The nanobody in these trials covers a patch of loop and neighbouring helix on a DksA/TraR C4-type zinc finger domain-containing protein from Nocardioides. The patch offers exposed backbone, hydrophobic side chains and a few charges.

Target: MRVSHQLDQQSPDHSTDHFADLLAEAEQTRRNQLAGLPPDTSLVSAAHRASVTRILNSILAAQARLNAGTYGLCDDCKHEIDNRSLRARPWTTLCDPCIRR

Starting nanobody: QVQLVESGGGLVQAGGSLRLSCAASGRTDSIYIMGWFRQAPGKEREFVAVVLVRSGSTDYAHSVKGRFTISRDNAKNTVYLQMNSLKPEDTAVYYCAVGEKRGGVNTWRYWGQGTQVTVSS

Structure prediction before any mutation:
Amino acid sequence: MRVSHQLDQQSPDHSTDHFADLLAEAEQTRRNQLAGLPPDTSLVSAAHRASVTRILNSILAAQARLNAGTYGLCDDCKHEIDNRSLRARPWTTLCDPCIRR
Amino acid sequence: QVQLVESGGGLVQAGGSLRLSCAASGRTDSIYIMGWFRQAPGKEREFVAVVLVRSGSTDYAHSVKGRFTISRDNAKNTVYLQMNSLKPEDTAVYYCAVGEKRGGVNTWRYWGQGTQVTVSS
């Protein structure tokens, strides 16, 4: 029986990295969007490209937080970010109370 | 499973200093992040300071930056909070916390019972 992922797990976590998978999927989606956009020849296409780029940068930052061991904690108050918020926007770095400030 | 015991609290006059200790025991080889939180009567528990075990990086609540220093002794699995220039608004029960990573998400899984710090004016 060969399951390549299970042999490399050294964390006390379960072998499933659900948020790592969500972030990788989100990253690929945004890279596909950028690859499919026309050259910046209008204000609308430039704004759209900038928007997708901002989200991609947030996704990359969230992946770095996963690697550092801080993913899931609010950047301001250090309390846990609600799991529903993380599932909806895996790249979020602030809890709802801190977002509203 | 990790057990946490805080010590070092007490009564001190404004402007004084205290050093809190938090000894971790049990399965400490999986600790990623350690921190201090505090709770004053009638208020929500609030973040004070954190340290990342792997990198040693630290962060502080704005209200304590420059006055408090978090540090740790890996050999003893102990984290410290040096509190200088104490103010009456620092009066609270101080809690040590340890994060556990599950499914890639860090949560504050283990908490000490708390140590009282009272700063008199």
């Amino acid at each position: 029986m060969r399951v390549s992922h299970q042999l490399d797990q050294q964390s006390p976590d379960h072998s499933t990295d659900h948020f790592a998978d969500l972030l990788a999927e989100a990253e690929q989606t945004r890279r596909n969007q950028l690859a499919g956009l026309p050259p910046d020849t209008s204000l609308v296409s430039a704004a759209h490209r900038a928007s997708v780029t901002r989200i991609l940068n947030s996704i990359l930052a969230a992946q770095a937080r996963l690697n550092a061991g801080t993913y899931g904690l609010c950047d301001d108050c250090k309390h846990e970010i609600d799991n529903r918020s993380l599932r909806a926007r895996p790249w979020t770095t602030l809890c709802d109370p801190c977002i509203r400030r | 499973q990790v057990q946490l015991v805080e010590s070092g609290g007490g009564l001190v006059q404004a402007g004084g200093s205290l050093r809190l200790s938090c000894a971790a025991s049990g399965r400490t080889d999986s600790i990623y992040i350690m921190g201090w939180f505090r709770q004053a009567p009638g208020k929500e528990r609030e973040f004070v300071a954190v340290v990342l075990v792997r990198s040693g990086s630290t962060d502080y609540a704005h209200s304590v930056k420059g006055r408090f220093t978090i540090s740790r002794d890996n050999a003893k699995n102990t984290v410290y909070l040096q509190m200088n220039s104490l103010k009456p608004e620092d009066t609270a029960v101080y809690y040590c916390a340890v994060g556990e990573k599950r499914g890639g998400v860090n949560t504050w899984r283990y908490w000490g019972q708390g140590t009282q710090v009272t700063v008199s004016s």

All structures and binding effects here are computed, and none is measured. Numbering runs sequentially along each chain, without an antibody scheme. Substituted residues always belong to the binder, and the partners they touch to the target.

## Trial 1

Can tryptophan in place of Ser30, tyrosine in place of Lys101 and phenylalanine in place of Gly104 be expected to benefit binding? No, they are predicted to be highly detrimental. Originally, Lys101 hydrogen-bonds to the target's Leu66 backbone, Gly104 grazes Leu66 and Tyr71, and Ser30 has no steady partner. With three new aromatic rings, no reliable pose emerges, so we cannot single out a cause.

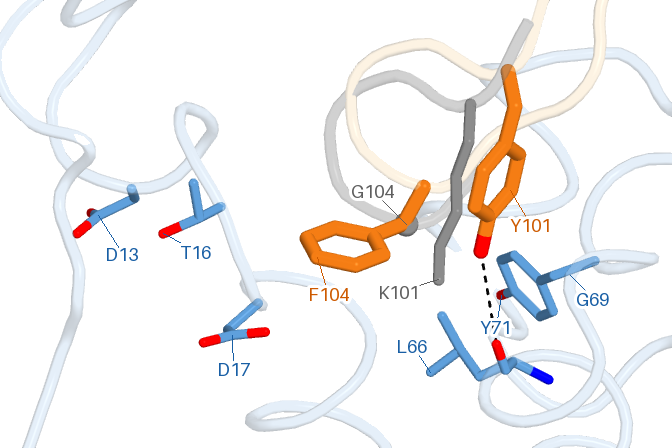
Phe104 and Tyr101 near target Leu66 and Tyr71, with old side chains gray, new ones orange and target residues blue. Here and below, any dashes link polar atoms that lie close in one sampled model; the description keeps to bonds found in a majority of the models.

## Trial 2

Does the variant with phenylalanine in place of Asp29, asparagine in place of Tyr32 and arginine in place of Val105 enhance binding? Yes, predicted binding improves, and this becomes the current lead. In CDR3, Arg105 keeps valine's contacts with target Phe19, Tyr71 and Leu86, reaches Asn83 and hydrogen-bonds to the Ile81 backbone. A long stem with a polar tip plausibly suits this mixed surface, though the credit cannot be divided. In CDR1, Asn32 only brushes Gly69 and Phe29 finds no partner.

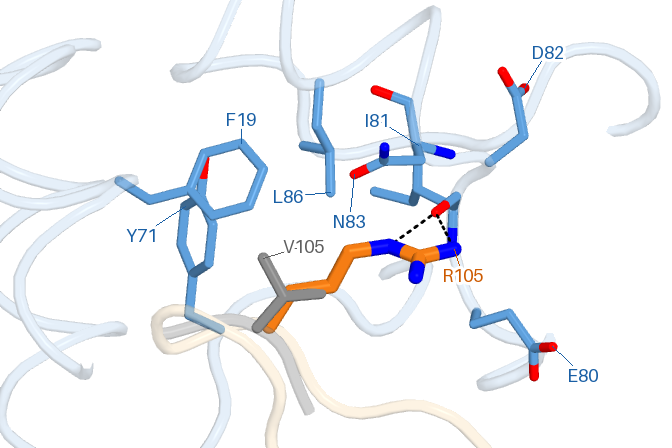
Arginine in place of Val105, with target Phe19, Tyr71, Ile81 and Leu86.

## Trial 3

Are arginine in place of Lys101, valine in place of Arg105 and threonine in place of Asn106 likely to hurt the interaction? Yes, severely, by prediction. In the current lead, Lys101 is unengaged, while Arg105 and Asn106 bond to target backbone at Ile81, Gly69 and Tyr71. Losing side-chain bonds may matter, but the variant has no dependable pose to inspect.

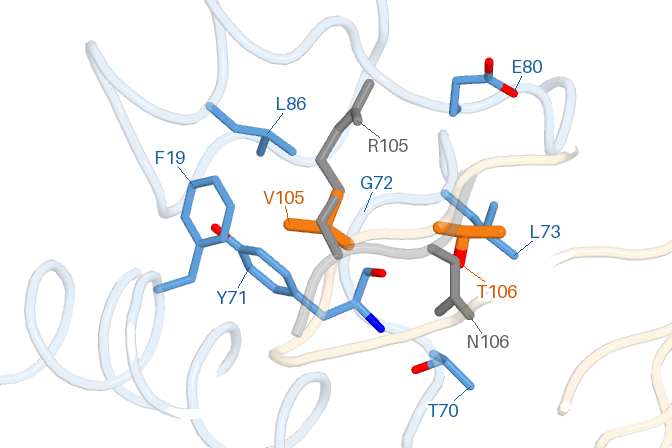
Val105 and Thr106 laid onto the earlier pose, near target Tyr71 and Leu73.

## Trial 4

How should we classify leucine in place of Glu100, arginine in place of Lys101 and valine in place of Asn106? As affinity-enhancing in the model, and all three carry forward. Arg101 forms a salt bridge with target Asp17. Val106 gives up asparagine's side-chain bonds, but keeps the backbone pairing with Tyr71 and lies against Thr70 and Leu73, a reasonable setting for a small hydrophobic group. Leu100 has no steady contact.

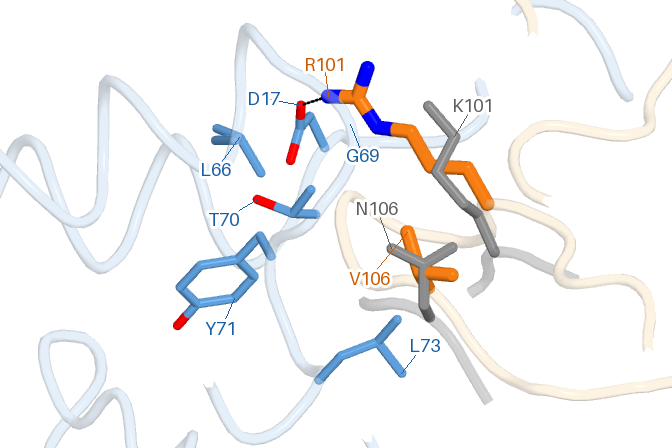
Val106 and Arg101 with target Asp17, Thr70, Tyr71 and Leu73.

## Trial 5

With serine in place of Asn32 and glutamate in place of Trp108, does the binder become less sticky? Yes, far less, as computed. Ser32 retains the bond to the target's Gly69 backbone. Glu108, however, loses tryptophan's packing on Leu73 and its bonds to Lys78 and Glu80, and the pose shifts. A charged side chain is probably a poor substitute for a ring covering leucine.

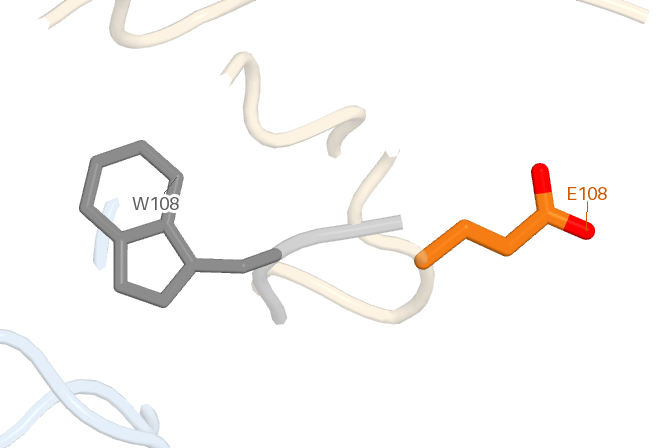
Glutamate in place of Trp108, with the old binder laid onto the new pose and no target residue close enough to draw.

## Trial 6

Can aspartate in place of Phe29 and valine in place of Arg105 be regarded as beneficial? No, the prediction is strongly unfavorable. Valine cannot supply Arg105's hydrogen bonds to target Gly72, Ile81 and Asn83, while Phe29 has no steady contact to lose. No trustworthy pose results, yet the starting design docks with both restored residues, so context evidently matters.

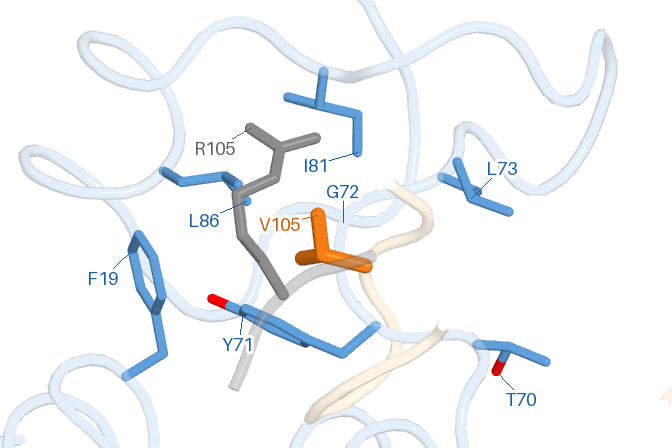
Val105 laid onto the earlier pose, near target Phe19, Tyr71 and Ile81.

## Trial 7

Do tyrosine in place of Leu52, glutamate in place of Asp59 and aspartate in place of Thr107 enhance binding? No, predicted binding falls sharply, and the pose becomes uncertain. In the current lead, CDR2's Leu52 rests on target Thr70, Asp59 pairs with Lys78, and CDR3's Thr107 lies against Glu80. Crowding at Thr70 and repulsion from Glu80 are both possible explanations.

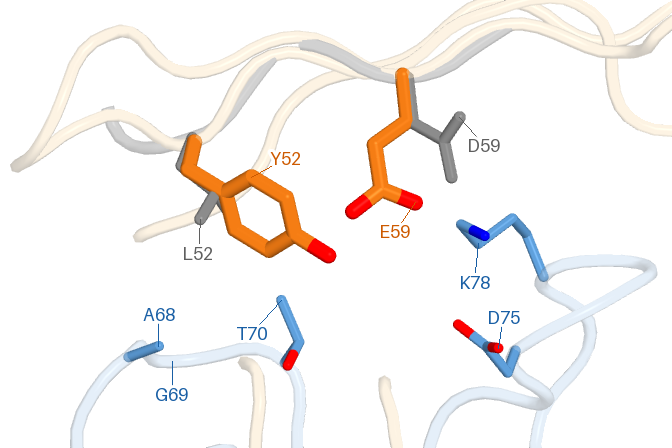
Glu59 and Tyr52 laid onto the earlier pose, near target Thr70 and Lys78.

## Trial 8

Would leucine in place of Gly103, histidine in place of Arg105 and valine in place of Trp108 hurt the interaction? Yes, heavily, according to the prediction. Two well-connected side chains shrink, while bulk arrives where glycine skims target Asp17, His18 and Phe19. Without a credible pose, their effects cannot be separated.

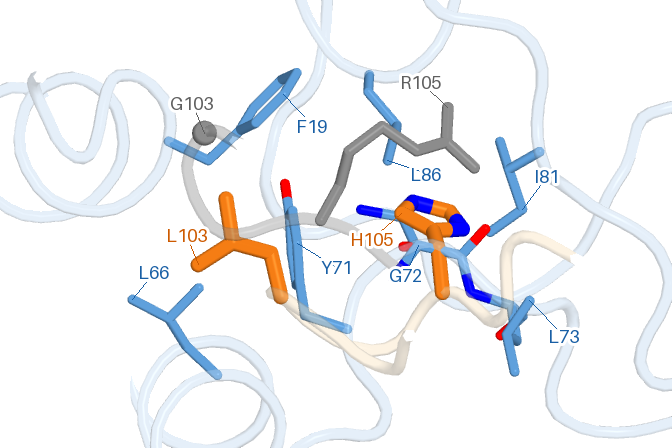
His105 and Leu103 laid onto the earlier pose, near target Phe19, Tyr71 and Leu86.

## Trial 9

Where do we place the variant with tyrosine in place of both Arg101 and Gly104? It is predicted to reduce affinity. Tyr101 trades the salt bridge to target Asp17 for contacts around Leu66, and Tyr104 reaches Phe19, Asn83 and Leu86. But the pose moves, and binder Arg105 leaves Phe19. The rings seem to gain contacts at their neighbours' expense.

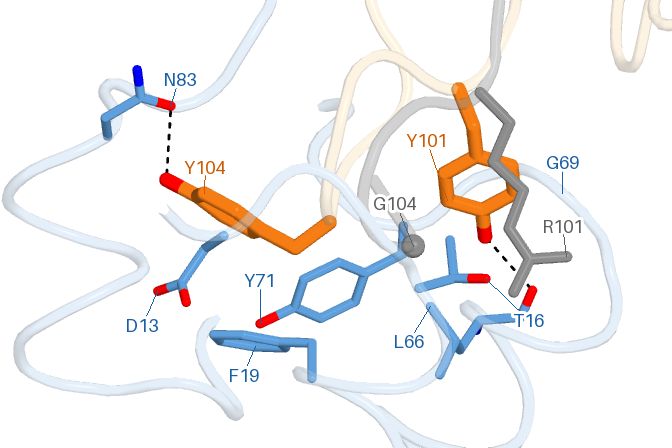
Tyr104 and Tyr101 with target Phe19, Leu66 and Asn83.

## Trial 10

Do glycine in place of Asp59 and glutamine in place of Val106 make the binder less sticky? Yes, modelled binding weakens. Gln106 keeps valine's contacts and adds a bond to the target's Gly69 backbone, while binder Asn32 loses its own bond there. Gly59 abandons the salt bridge to Lys78, which is the likelier cost.

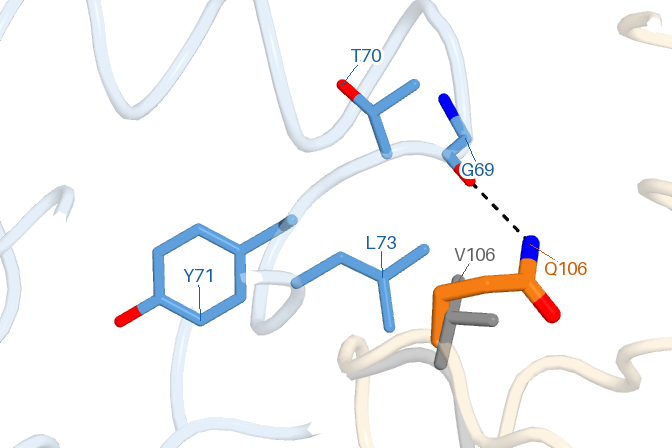
Glutamine in place of Val106, with target Gly69, Thr70, Tyr71 and Leu73.

## Trial 11

Are isoleucine in place of Leu52, alanine in place of Gly103 and leucine in place of Trp108 beneficial? No, they are computed to be detrimental. Ile52 still meets target Thr70, and Ala103, like glycine, makes only glancing contact. Leu108 preserves the Leu73 packing and the backbone bond to Glu80, but lacks the ring NH to bond with Lys78's backbone, which may explain the decline.

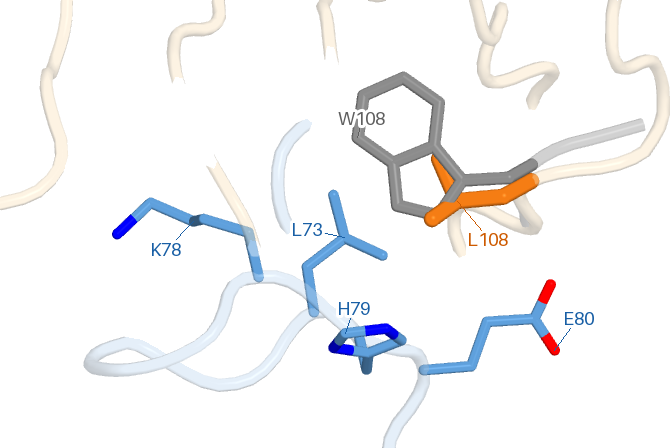
Leucine in place of Trp108, with target Leu73, Lys78 and Glu80.

## Trial 12

Do histidine in place of Asn32, valine in place of Arg105 and threonine in place of Val106 enhance binding? No, predicted binding is about unaltered, and the current lead stays. His32 loses the bond to target Gly69, but Thr106 makes one, perhaps compensating. Val105 drops arginine's hydrogen bonds yet still covers Phe19, Tyr71 and Leu86. So valine is tolerable here in some combinations, and the contacts do not explain why trials 3 and 6 fare so differently.

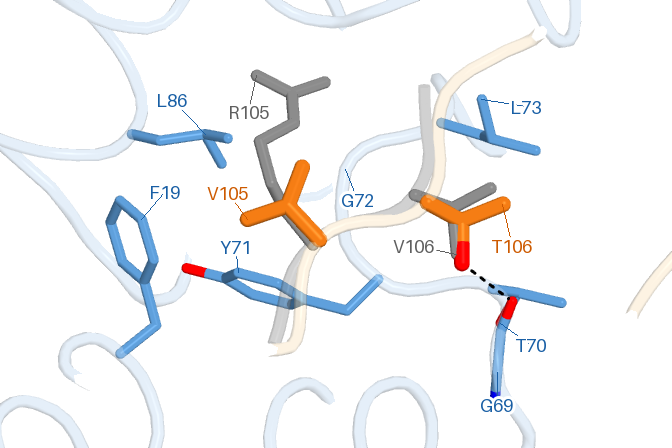
Val105 and Thr106 with target Phe19, Gly69, Tyr71 and Leu86.

## Trial 13

Are glutamine in place of Asn32 and proline in place of Leu52 likely to hurt the interaction? No, they are predicted to help, and both enter the current lead. Gln32 rests on target Gly69 instead of bonding to it, and Pro52 keeps the Thr70 contact. Elsewhere, binder Ile33 meets Leu73, Val106 meets Gly69, and Arg54 bonds to the Asn67 backbone. The pair may let the loops settle more snugly.

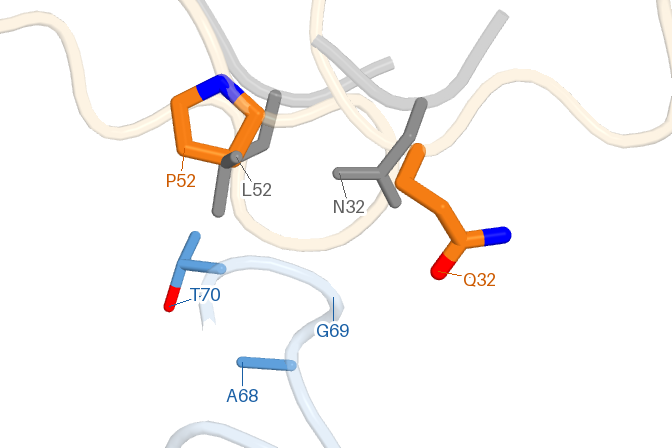
Pro52 and Gln32 with target Ala68, Gly69 and Thr70.

## Trial 14

How do we classify tyrosine in place of Arg54, tryptophan in place of Arg102 and phenylalanine in place of Gly103? As affinity-reducing, by prediction. Tyr54 forfeits the bond to target Asn67, and position 102 remains unengaged. Phe103 reaches Asp13 and Ser15, polar partners that probably reward a hydrophobic ring poorly.

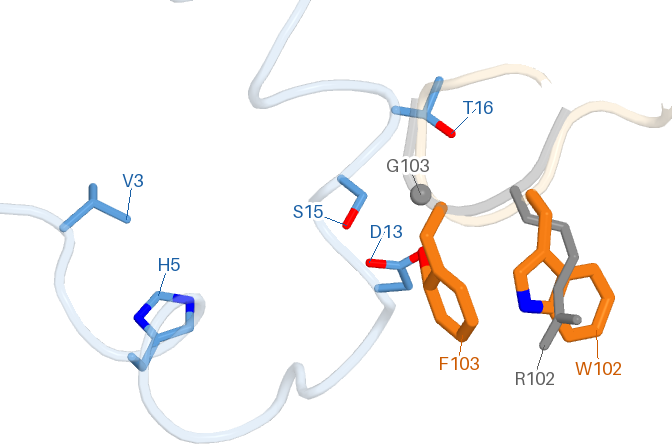
Phe103 and Trp102 with target Asp13, Ser15 and Thr16.

## Trial 15

With lysine in place of Arg101 and glycine in place of Val106, is the binder less sticky? Yes, much less in the model. Arg101 in the current lead bonds to the target's Leu66 backbone, whereas lysine merely touches Gly69. Gly106 pairs with the Gly69 and Tyr71 backbone but has no side chain for Thr70 and Leu73. Binder Ile33, Pro52 and Arg54 also lose contacts, suggesting that backbone pairing alone cannot hold this region.

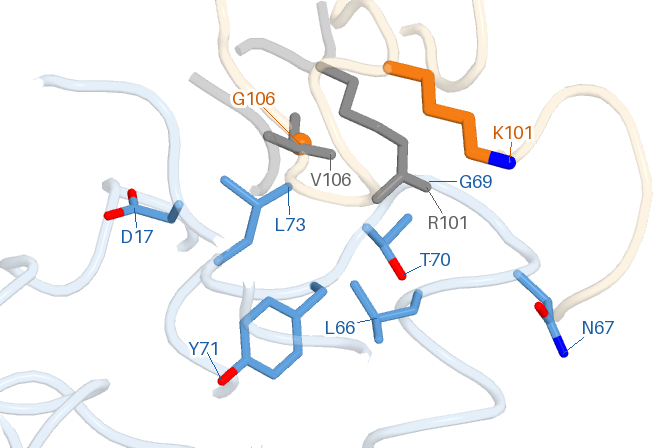
Gly106 and Lys101 with target Leu66, Gly69, Thr70 and Leu73.

## Trial 16

Can leucine in place of Arg54, asparagine in place of Gly104 and tyrosine in place of Arg109 be considered beneficial? No, they are predicted to be very detrimental. Leu54 loses the bond to target Asn67, and the previously unengaged position 109 only grazes His5. Asn104 bonds to the Phe19 backbone, but binder Arg105 stops packing on Gly72. These modest changes do not fully explain so large a drop.

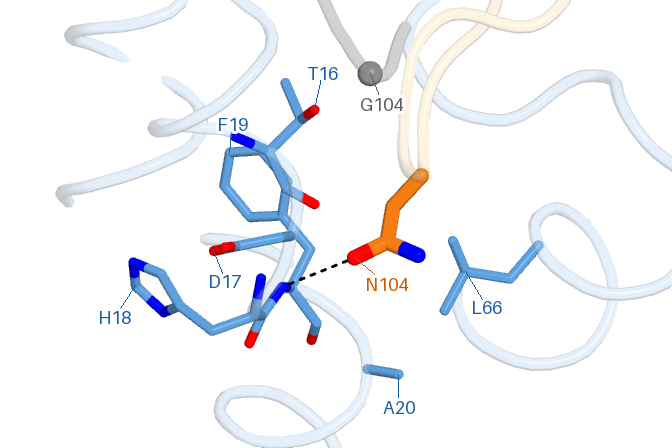
Asparagine in place of Gly104, with target Phe19 and Leu66.

## What this target asks of a binder

The best design comes from trial 13 and is predicted to bind far better than the start, with a confidently modelled interface. It carries Phe29, Gln32, Pro52, Leu100, Arg101, Arg105 and Val106.

Final nanobody: QVQLVESGGGLVQAGGSLRLSCAASGRTFSIQIMGWFRQAPGKEREFVAVVPVRSGSTDYAHSVKGRFTISRDNAKNTVYLQMNSLKPEDTAVYYCAVGLRRGGRVTWRYWGQGTQVTVSS

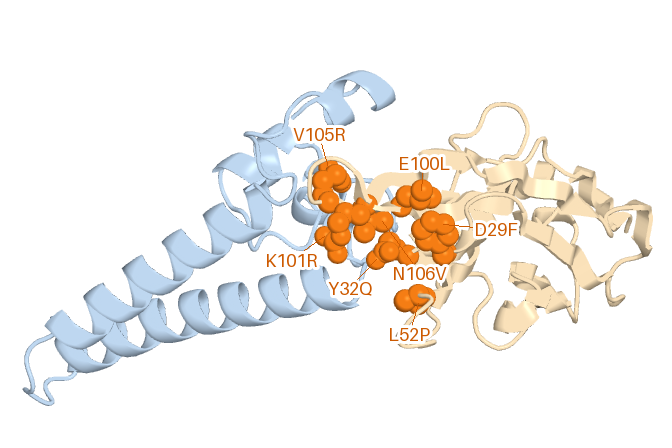
The final complex, with the target pale blue, the binder pale orange and side chains that differ from the start as orange spheres.

The predictions favor a CDR3 that combines backbone bonds with hydrophobic packing along the target's loop. Binder position 105 should cover Phe19, Tyr71 and Leu86, with arginine adding hydrogen bonds and valine sometimes sufficing. Position 106 suits a compact side chain against Leu73, and 108 suits tryptophan, which both packs and donates a hydrogen bond.

Around this core, they favor binder arginines at 54 and 101 to engage target backbone, Gln32 and Pro52 against Gly69 and Thr70, and Asp59 opposite Lys78. The binder's framework residues Phe37, Arg45 and Phe47, never varied, hold the target's Cys77 to His79.

They argue against enlarging the binder's Gly103 or Gly104, stripping the side chain from 106, replacing Trp108, or setting an acid against target Glu80. Since every trial combines substitutions, each of these preferences remains an inference.